Researcher: The target is bacterial dihydrofolate reductase, with this sequence: MKISLIVAMSANRVIGQDNKMPWHLSADLKRFRAITMDAPILMGRKTFESIGKPLDGRTNLILSKNENYQPEGCFVFDSLEMALSAVENMGEELFIIGGATLYEMSLPFAKRLYLTDIQAKFDGDTFFPEFNFDDWNEIACEQINNDEKVDFSYRFLTLEKK

The starting minibinder is: SELERKIRRLGRKIRRDKRDIRRNRRELAEVTAQIAAAEDPDGPATRRLRRTQKRLKWQGMLLRFQLKRHRRRRRKAKRELAQ

Computed backbone of the complex, before any changes:
């Protein structure tokens, strides 16, 4: 089972403000869906509550230590280790979809990073953990400069651990 | 009592698990039938159905594990209440 992180972040590494993304980028939502479809996805409770419902076509896993927390359509685990053990044989790739604490916990184990690089600065209260790009090979890059729906350029990166 | 509330909560979770397992079985049977009836067994639509079938099989295993855990916890709580 490969552990992959998928994240959109600003030039100043913002991934959220007030439990929401500070931007709306429909191209990123479409990419996210295409990459994660049919796969298990793992998120923290706050991330799930921000999404509001299980994502269709995926196996929705949530980390929470609250034994009474069991949203419909989801599977809840009280630790990252338990979640990884439970899905060990469920295919080739598990996607970590946030938030910041889960990205930080998972990054040492990650083999792939699907990164949307929002090439503008945003105010935010939540950040992606620092990582060394030299530890990663860029295996795909798609630069977008002409999306009329937004006032910024962005690129879709796929990084693979060396 | 706190134990009685826990037993009722676990009872509701067990009923939900059983409903989810029934729905999973129906969906898996439907997808399996669609694969069997496919005009192009190797086409992209059929490959998508096979991915769905595999995911439904995995989800079924997770649902049964969850049901087993909820049943075990309710039995433990009932034993504690009886003491």
């Amino acid at each position: 089972m490969k552990i992959s992180l998928i994240v959109a972040m600003s030039a100043n590494r913002v991934i959220g403000q007030d439990n929401k993304m500070p931007w709306h980028l429909s191209a990123d939502l479409k990419r996210f869906r295409a990459i994660t479809m049919d796969a298990p996805i793992l998120m923290g409770r706050k991330t799930f509550e921000s999404i509001g419902k299980p994502l269709d076509g995926r196996t929705n896993l949530i980390l929470s230590k609250n034994e009474n927390y069991q949203p419909e359509g989801c599977f809840v685990f009280d630790s990252l280790e338990m979640a990884l053990s439970a899905v060990e044989n469920m295919g080739e790739e598990l996607f970590i979809i946030g938030g910041a604490t889960l990205y930080e916990m998972s990054l040492p184990f990650a083999k792939r990073l699907y990164l949307t690089d929002i090439q503008a600065k945003f105010d935010g209260d939540t950040f992606f953990p620092e990582f060394n790009f030299d530890d990663w090979n860029e295996i795909a890059c798609e630069q977008i400069n002409n999306d009329e729906k937004v006032d910024f350029s962005y690129r879709f990166l796929t990084l693979e651990k060396k | 009592s706190e134990l009685e509330r826990k037993i009722r909560r676990l009872g509701r979770k067990i009923r939900r698990d059983k409903r989810d397992i029934r729905r999973n079985r129906r969906e898996l049977a439907e997808v399996t039938a669609q694969i069997a009836a496919a005009e192009d067994p190797d086409g992209p639509a059929t490959r998508r159905l096979r991915r769905t079938q595999k995911r439904l099989k995995w989800q079924g295993m997770l649902l049964r594990f969850q049901l087993k855990r909820h049943r075990r916890r309710r039995r433990k709580a009932k034993r504690e209440l009886a003491q």

Modeller: All structures and outcomes here are computed predictions, not laboratory measurements.

Researcher: With the starting design as the template, the first trial is Trp58Val, in the binder's second helix. The tryptophan rests against target Met90 and Gly91. What happens?

Modeller: Predicted affinity decreases sharply, and no reliable bound arrangement emerges. Valine probably covers too little of that loop to hold this version of the binder in place.

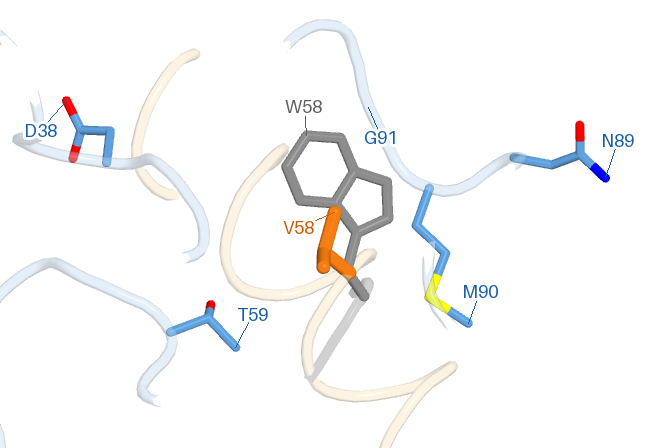
Trp58Val near target Met90 and Gly91, with the old side chain gray, the new one orange and target residues blue. In every panel, a dashed line is a polar contact in that particular model; the text goes by what most predictions agree on, which may be fewer bonds.

Researcher: Suppose Trp58Val comes with Lys54Arg, a turn earlier, where the lysine has no steady target contact.

Modeller: That is also a far poorer predicted binder than the template, and its placement is uncertain. Arginine alone does not make up for the lost ring.

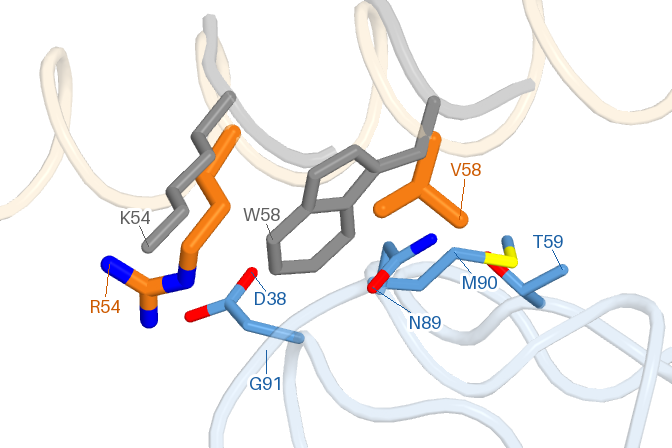
Trp58Val and Lys54Arg beside target Asn89, Met90 and Gly91.

Researcher: What about Arg51His? This second-helix arginine forms a salt bridge with target Asp38.

Modeller: The predicted effect is strongly negative, with no dependable complex to inspect. Histidine is shorter and mostly neutral, so it probably cannot maintain the charge pairing.

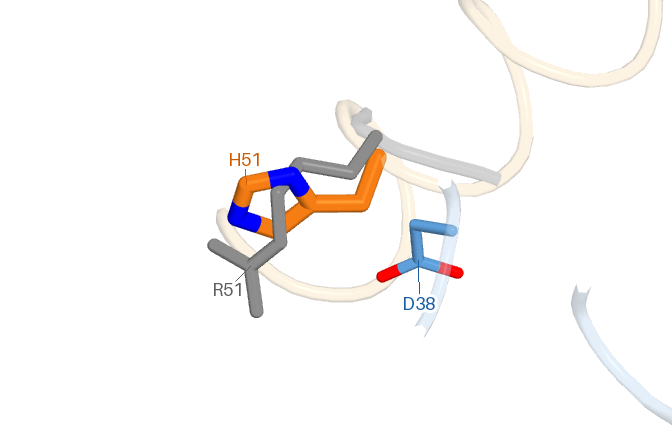
Arg51His with target Asp38.

Researcher: In the first helix come Arg9Lys and Arg16Leu. Arg9 hydrogen-bonds to target Asn68, while Arg16 bonds to the target's Gln70 backbone and pairs with its Glu72.

Modeller: Predicted affinity is about the same, and the template stays. Lys9 only grazes Asn68 and Leu16 has no lasting contact, suggesting that these arginines contribute little in the starting design.

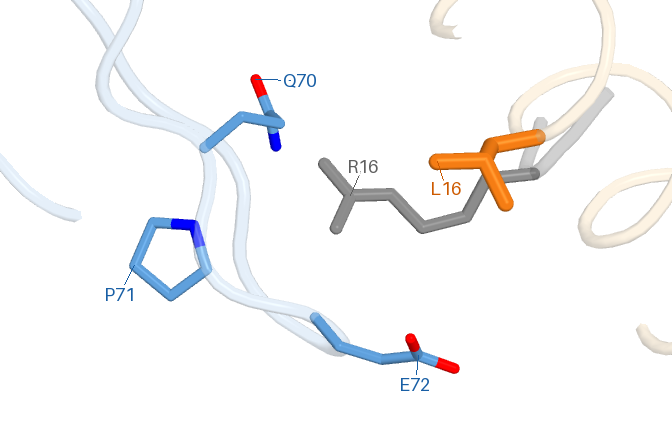
Arg16Leu beside target Gln70, Pro71 and Glu72.

Researcher: The next trial combines Lys54Arg, Trp58Val, Gln59Glu and Lys76Arg in the second helix. Trp58 covers target Met90 and Gly91, Gln59 hydrogen-bonds to target Thr59, and neither lysine has a steady partner.

Modeller: This design is predicted to bind more tightly and becomes the template. Arg54 bonds to the backbone of target Met90, and both it and Val58 lie against that residue. Glu59 keeps the Thr59 bond and reaches target Phe75, while Arg76 makes no regular contact. Binder Thr52 gains a bond to target Asp38 as Arg51 loses its salt bridge.

Since the changes at 54 and 58 were harmful as a pair, the reversal requires Gln59Glu, Lys76Arg or both. Glu59 is the likelier contributor because it sits at the interface.

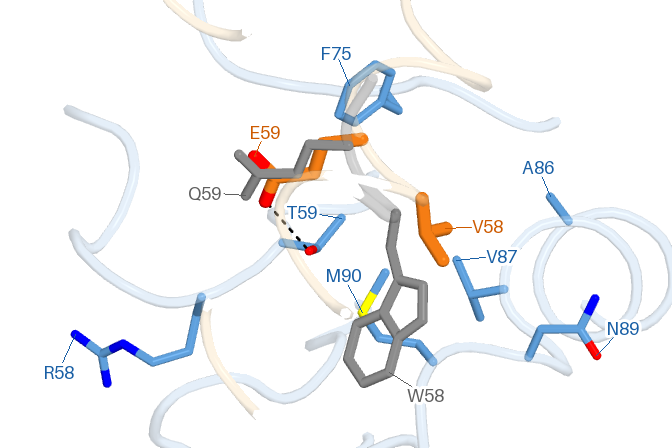
Trp58Val and Gln59Glu with target Thr59, Phe75 and Met90.

Researcher: How do Arg16His and Asp20Arg fare? In the first helix, Arg16 touches target Gln70 and Glu72, and Asp20 sits near the like charge of that glutamate.

Modeller: Predicted affinity decreases greatly. Arg20 bonds to the backbone of target Cys74, but His16 loses contact, and binder Thr52 loses its bond to target Asp38. Such losses may outweigh any relief of repulsion, though neither change is isolated.

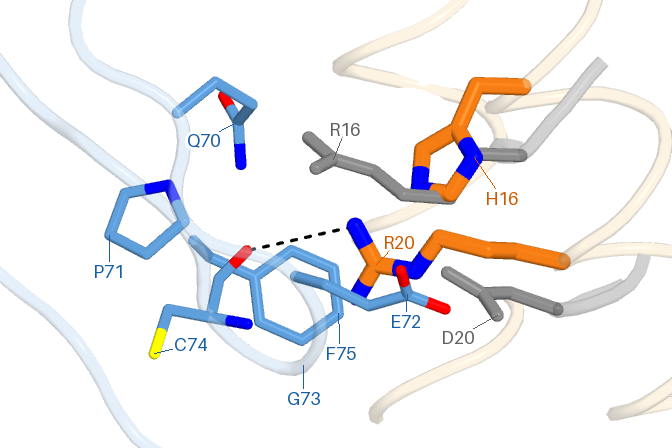
Arg16His and Asp20Arg along the target stretch from Gln70 to Phe75.

Researcher: And Thr52Val, replacing the second-helix threonine that hydrogen-bonds to target Asp38?

Modeller: The predicted effect is roughly neutral, so threonine stays. Valine lacks the hydroxyl and only brushes Asp38, whose salt bridge switches from binder Arg55 to Arg48. Nearby arginines may give that aspartate enough alternative partners.

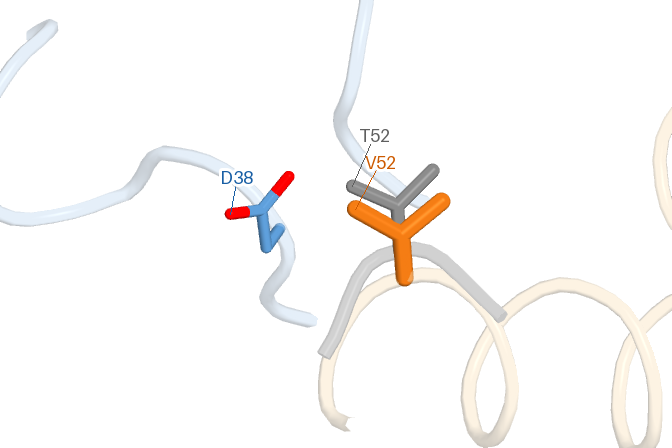
Thr52Val next to target Asp38.

Researcher: Then Thr52His with Arg73His. Thr52 has that Asp38 bond, and Arg73, further along the helix, bonds to the target's Asn68 and Glu67 backbone.

Modeller: The pair is predicted to bind more weakly. His52 hardly reaches Asp38, and His73 has no stable contact. Since valine at 52 was tolerated, losing the long arginine is the likelier cause, although histidine could also fit poorly at 52.

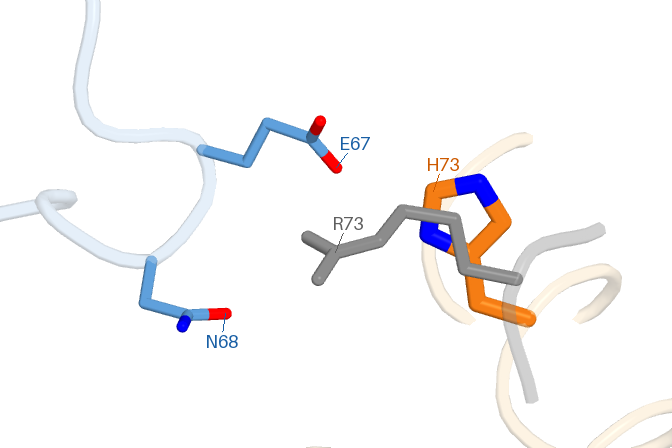
Arg73His with target Glu67 and Asn68.

Researcher: What of Asp20Leu with Phe65Lys? Asp20 is still near target Glu72, while Phe65, in the second helix, makes no consistent target contact.

Modeller: Predicted affinity increases, and both changes enter the template. Leu20 lightly touches target Glu72 and Gly73, and Lys65 stays off the interface. Binder Arg55 gains contact with target Met90, and Val58 with target Asn89. Replacing a repelling charge with a neutral side chain plausibly helps, but the credit cannot be divided between the changes.

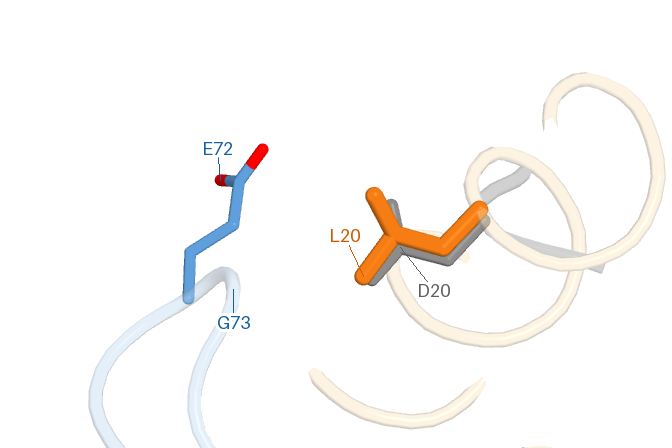
Asp20Leu near target Glu72 and Gly73.

Researcher: Next are Arg54Phe, Glu59Tyr, His70Ser and Arg73Thr, all in the second helix. On the target, Arg54 bonds to Met90, Glu59 to Thr59, and Arg73 to Glu67 and Asn68, while His70 skims Gln70.

Modeller: This variant is predicted to bind far worse and cannot be placed reliably. Disturbing hydrogen bonds at several points along the helix is probably too disruptive, but no single change can be blamed.

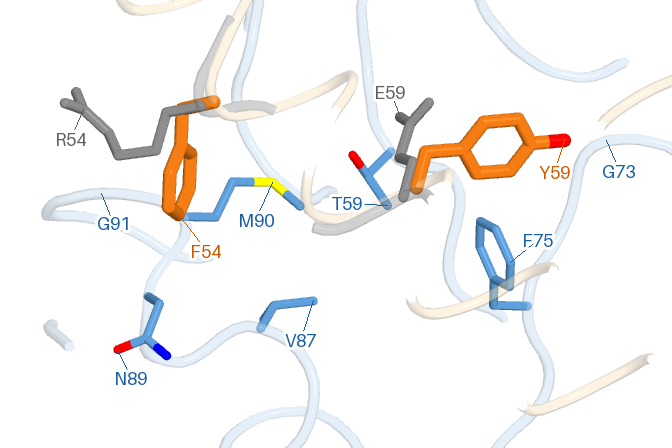
Glu59Tyr and Arg54Phe laid onto the template's pose, near target Thr59, Phe75 and Met90.

Researcher: Consider Glu39Gly in the binder's loop, with Val58Phe, Gln66Arg and Arg72Lys in its second helix. Val58 touches target Val87, Asn89 and Met90, and Gln66 bonds to target Gln70. The other two lack steady contacts.

Modeller: The predicted effect is negative. Phe58 lies against target Pro40, Thr59, Val87 and Met90, while Arg66 turns to target Cys74 and Phe75. However, binder Lys13 and Thr52 lose their hydrogen bonds. The larger side chains may gain local packing at the expense of the fit elsewhere.

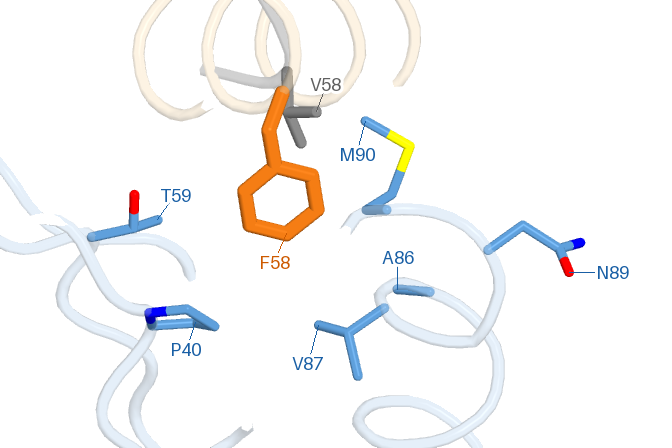
Val58Phe among target Pro40, Thr59, Val87 and Met90.

Researcher: What happens with Arg16Glu and Glu59Leu? Arg16 contacts target Gln70 and Glu72, and Glu59 bonds to target Thr59.

Modeller: The design is predicted to bind much more weakly, without a well-defined complex. Leucine's side chain cannot hydrogen-bond to Thr59, and Glu16 would bring a negative charge toward Glu72. Either could be responsible.

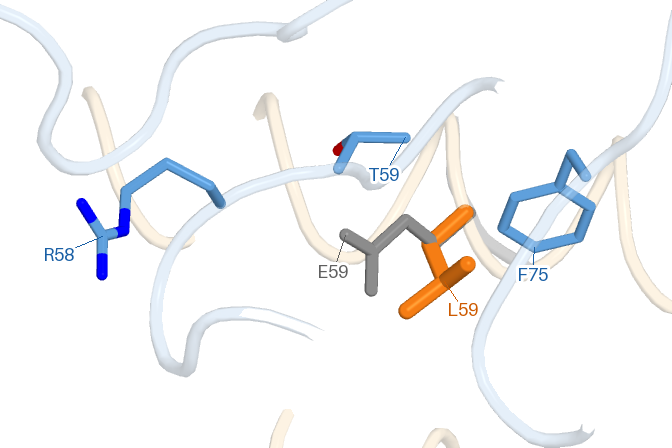
Glu59Leu overlaid on the template's pose, with target Arg58, Thr59 and Phe75.

Researcher: Another trial joins Glu30Ala, at a first-helix position off the interface, with Arg54Lys, Arg55Leu and Gln66Arg. Arg54 bonds to target Met90 and Gln66 to target Gln70. Arg55 pairs with the target's Asp38, bonds to its Gly57 backbone and touches its Arg58 and Met90.

Modeller: Predicted affinity decreases steeply, and the new contacts cannot be assigned. Arg55Leu is a reasonable suspect, since leucine offers neither charge nor side-chain hydrogen bonds, but the other changes may contribute.

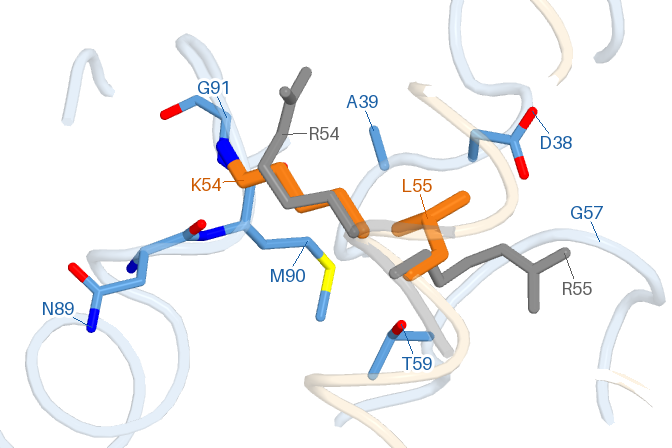
Arg55Leu and Arg54Lys laid onto the template's pose, near target Asp38, Gly57 and Met90.

Researcher: And Arg55Leu with Glu59Ile, replacing the partners of target Asp38, Gly57 and Thr59?

Modeller: That is a much poorer predicted binder, again with no trustworthy placement. This patch seems to need polar partners, which these hydrophobic side chains cannot supply.

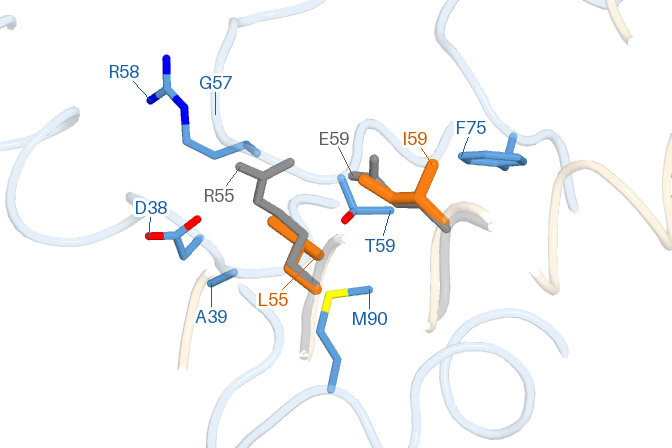
Arg55Leu and Glu59Ile overlaid on the template's pose, with target Asp38, Gly57 and Thr59.

Researcher: What does Lys13Trp do? This first-helix lysine bonds to the backbone of target Asn68.

Modeller: The predicted effect is positive, and the template takes the change. Trp13 lies against target Asn68 and Gln70. Binder Arg9 regains its Asn68 bond, and His70 settles against Gln70. The broad ring probably gives this loop a better surface to rest on than flexible lysine does.

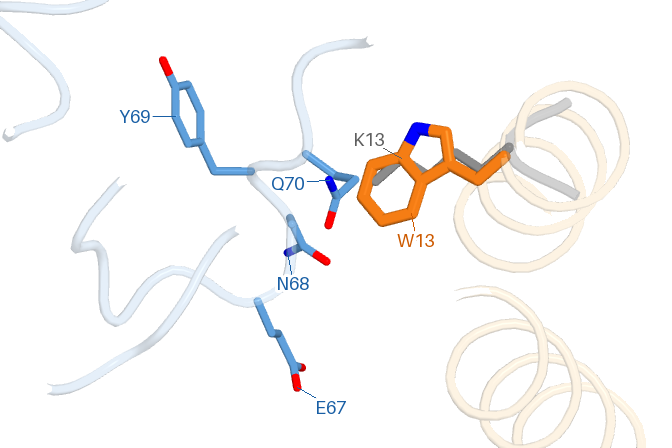
Lys13Trp beside target Glu67, Asn68, Tyr69 and Gln70.

Researcher: Now take Arg9Ala, Arg55Lys, Leu62Phe and Arg73Pro. On the target, Arg9 bonds to Asn68, Arg55 to Asp38 and Gly57, and Arg73 to Glu67 and Asn68. Leu62, midway along the second helix, meets target Phe75 and Ala86.

Modeller: The combination is predicted to bind far worse, leaving the bound geometry unresolved. Proline may distort the helix, phenylalanine may crowd its neighbours, and alanine and lysine cannot reproduce all of arginine's bonding. Their separate effects are unknown.

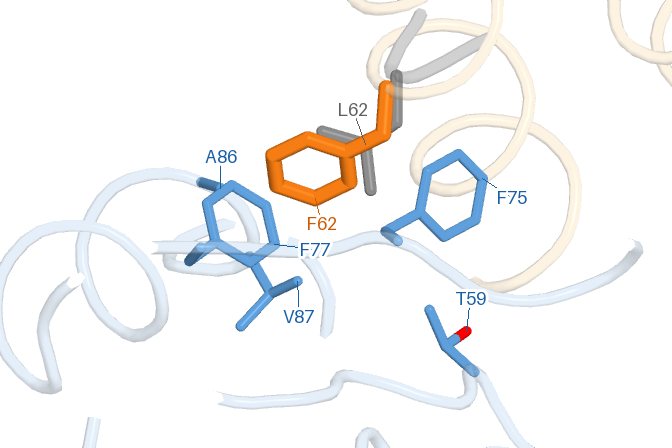
Leu62Phe laid onto the template's pose, near target Phe75, Phe77 and Ala86.

Researcher: How about Arg48Asn, where the second-helix arginine only grazes target Asp38?

Modeller: Predicted affinity is essentially unchanged, and the template keeps arginine. Asn48 is just as marginal to Asp38, which suggests a peripheral position. Binder Arg73 loses its bond to target Asn68 without evident cost.

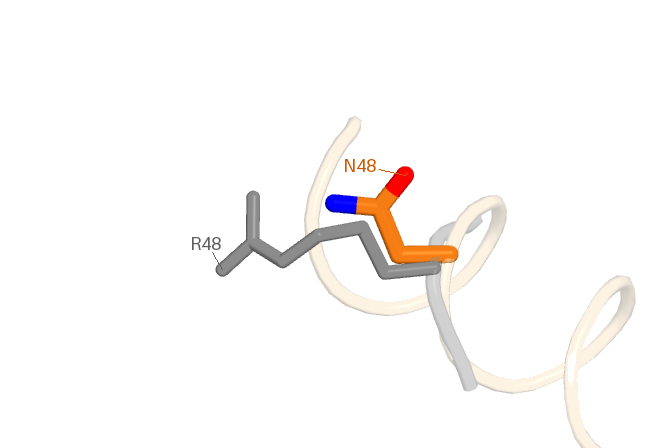
Arg48Asn, with no target residue close enough to be drawn.

Researcher: Which design is best overall?

Modeller: The template carrying Lys13Trp, Asp20Leu, Lys54Arg, Trp58Val, Gln59Glu, Phe65Lys and Lys76Arg. It is predicted to bind far better than the start, with a confidently modelled interface. Its sequence is: SELERKIRRLGRWIRRDKRLIRRNRRELAEVTAQIAAAEDPDGPATRRLRRTQRRLKVEGMLLRKQLKRHRRRRRRAKRELAQ

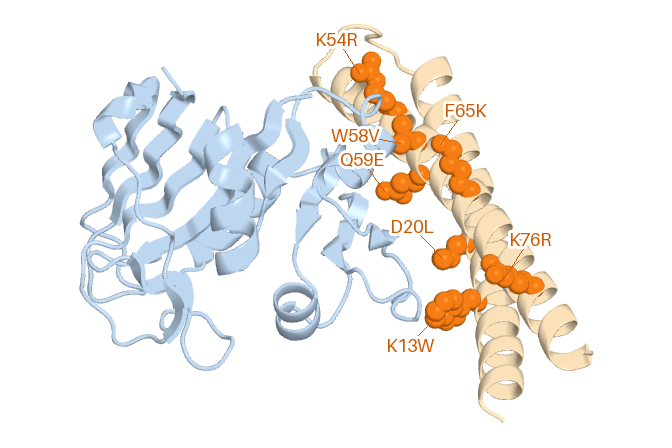
The final complex, with the target pale blue, the binder pale orange and side chains that differ from the start as orange spheres.

Researcher: What does this target want from a binder?

Modeller: The predictions favor a second helix that combines polar anchors with compact hydrophobic packing. Arg55 serves target Asp38 and Gly57, supported by Arg51, and Glu59 hydrogen-bonds to target Thr59. Leu62 and Leu63 cover target Phe75. Arg54 and Val58 meet target Met90, although that pair is favorable only alongside Glu59 and Arg76.

At the target loop from Glu67 to Glu72, they favor tryptophan at binder position 13, probably a long hydrogen-bond donor at 73, and possibly a neutral residue at 20. Positions 48 and 52 tolerate asparagine and valine respectively.

They disfavor histidine at 51 and shrinking Trp58 to valine on its own. From combined changes, they also argue against hydrophobic replacements at 55 and 59, and against giving up arginine at 73.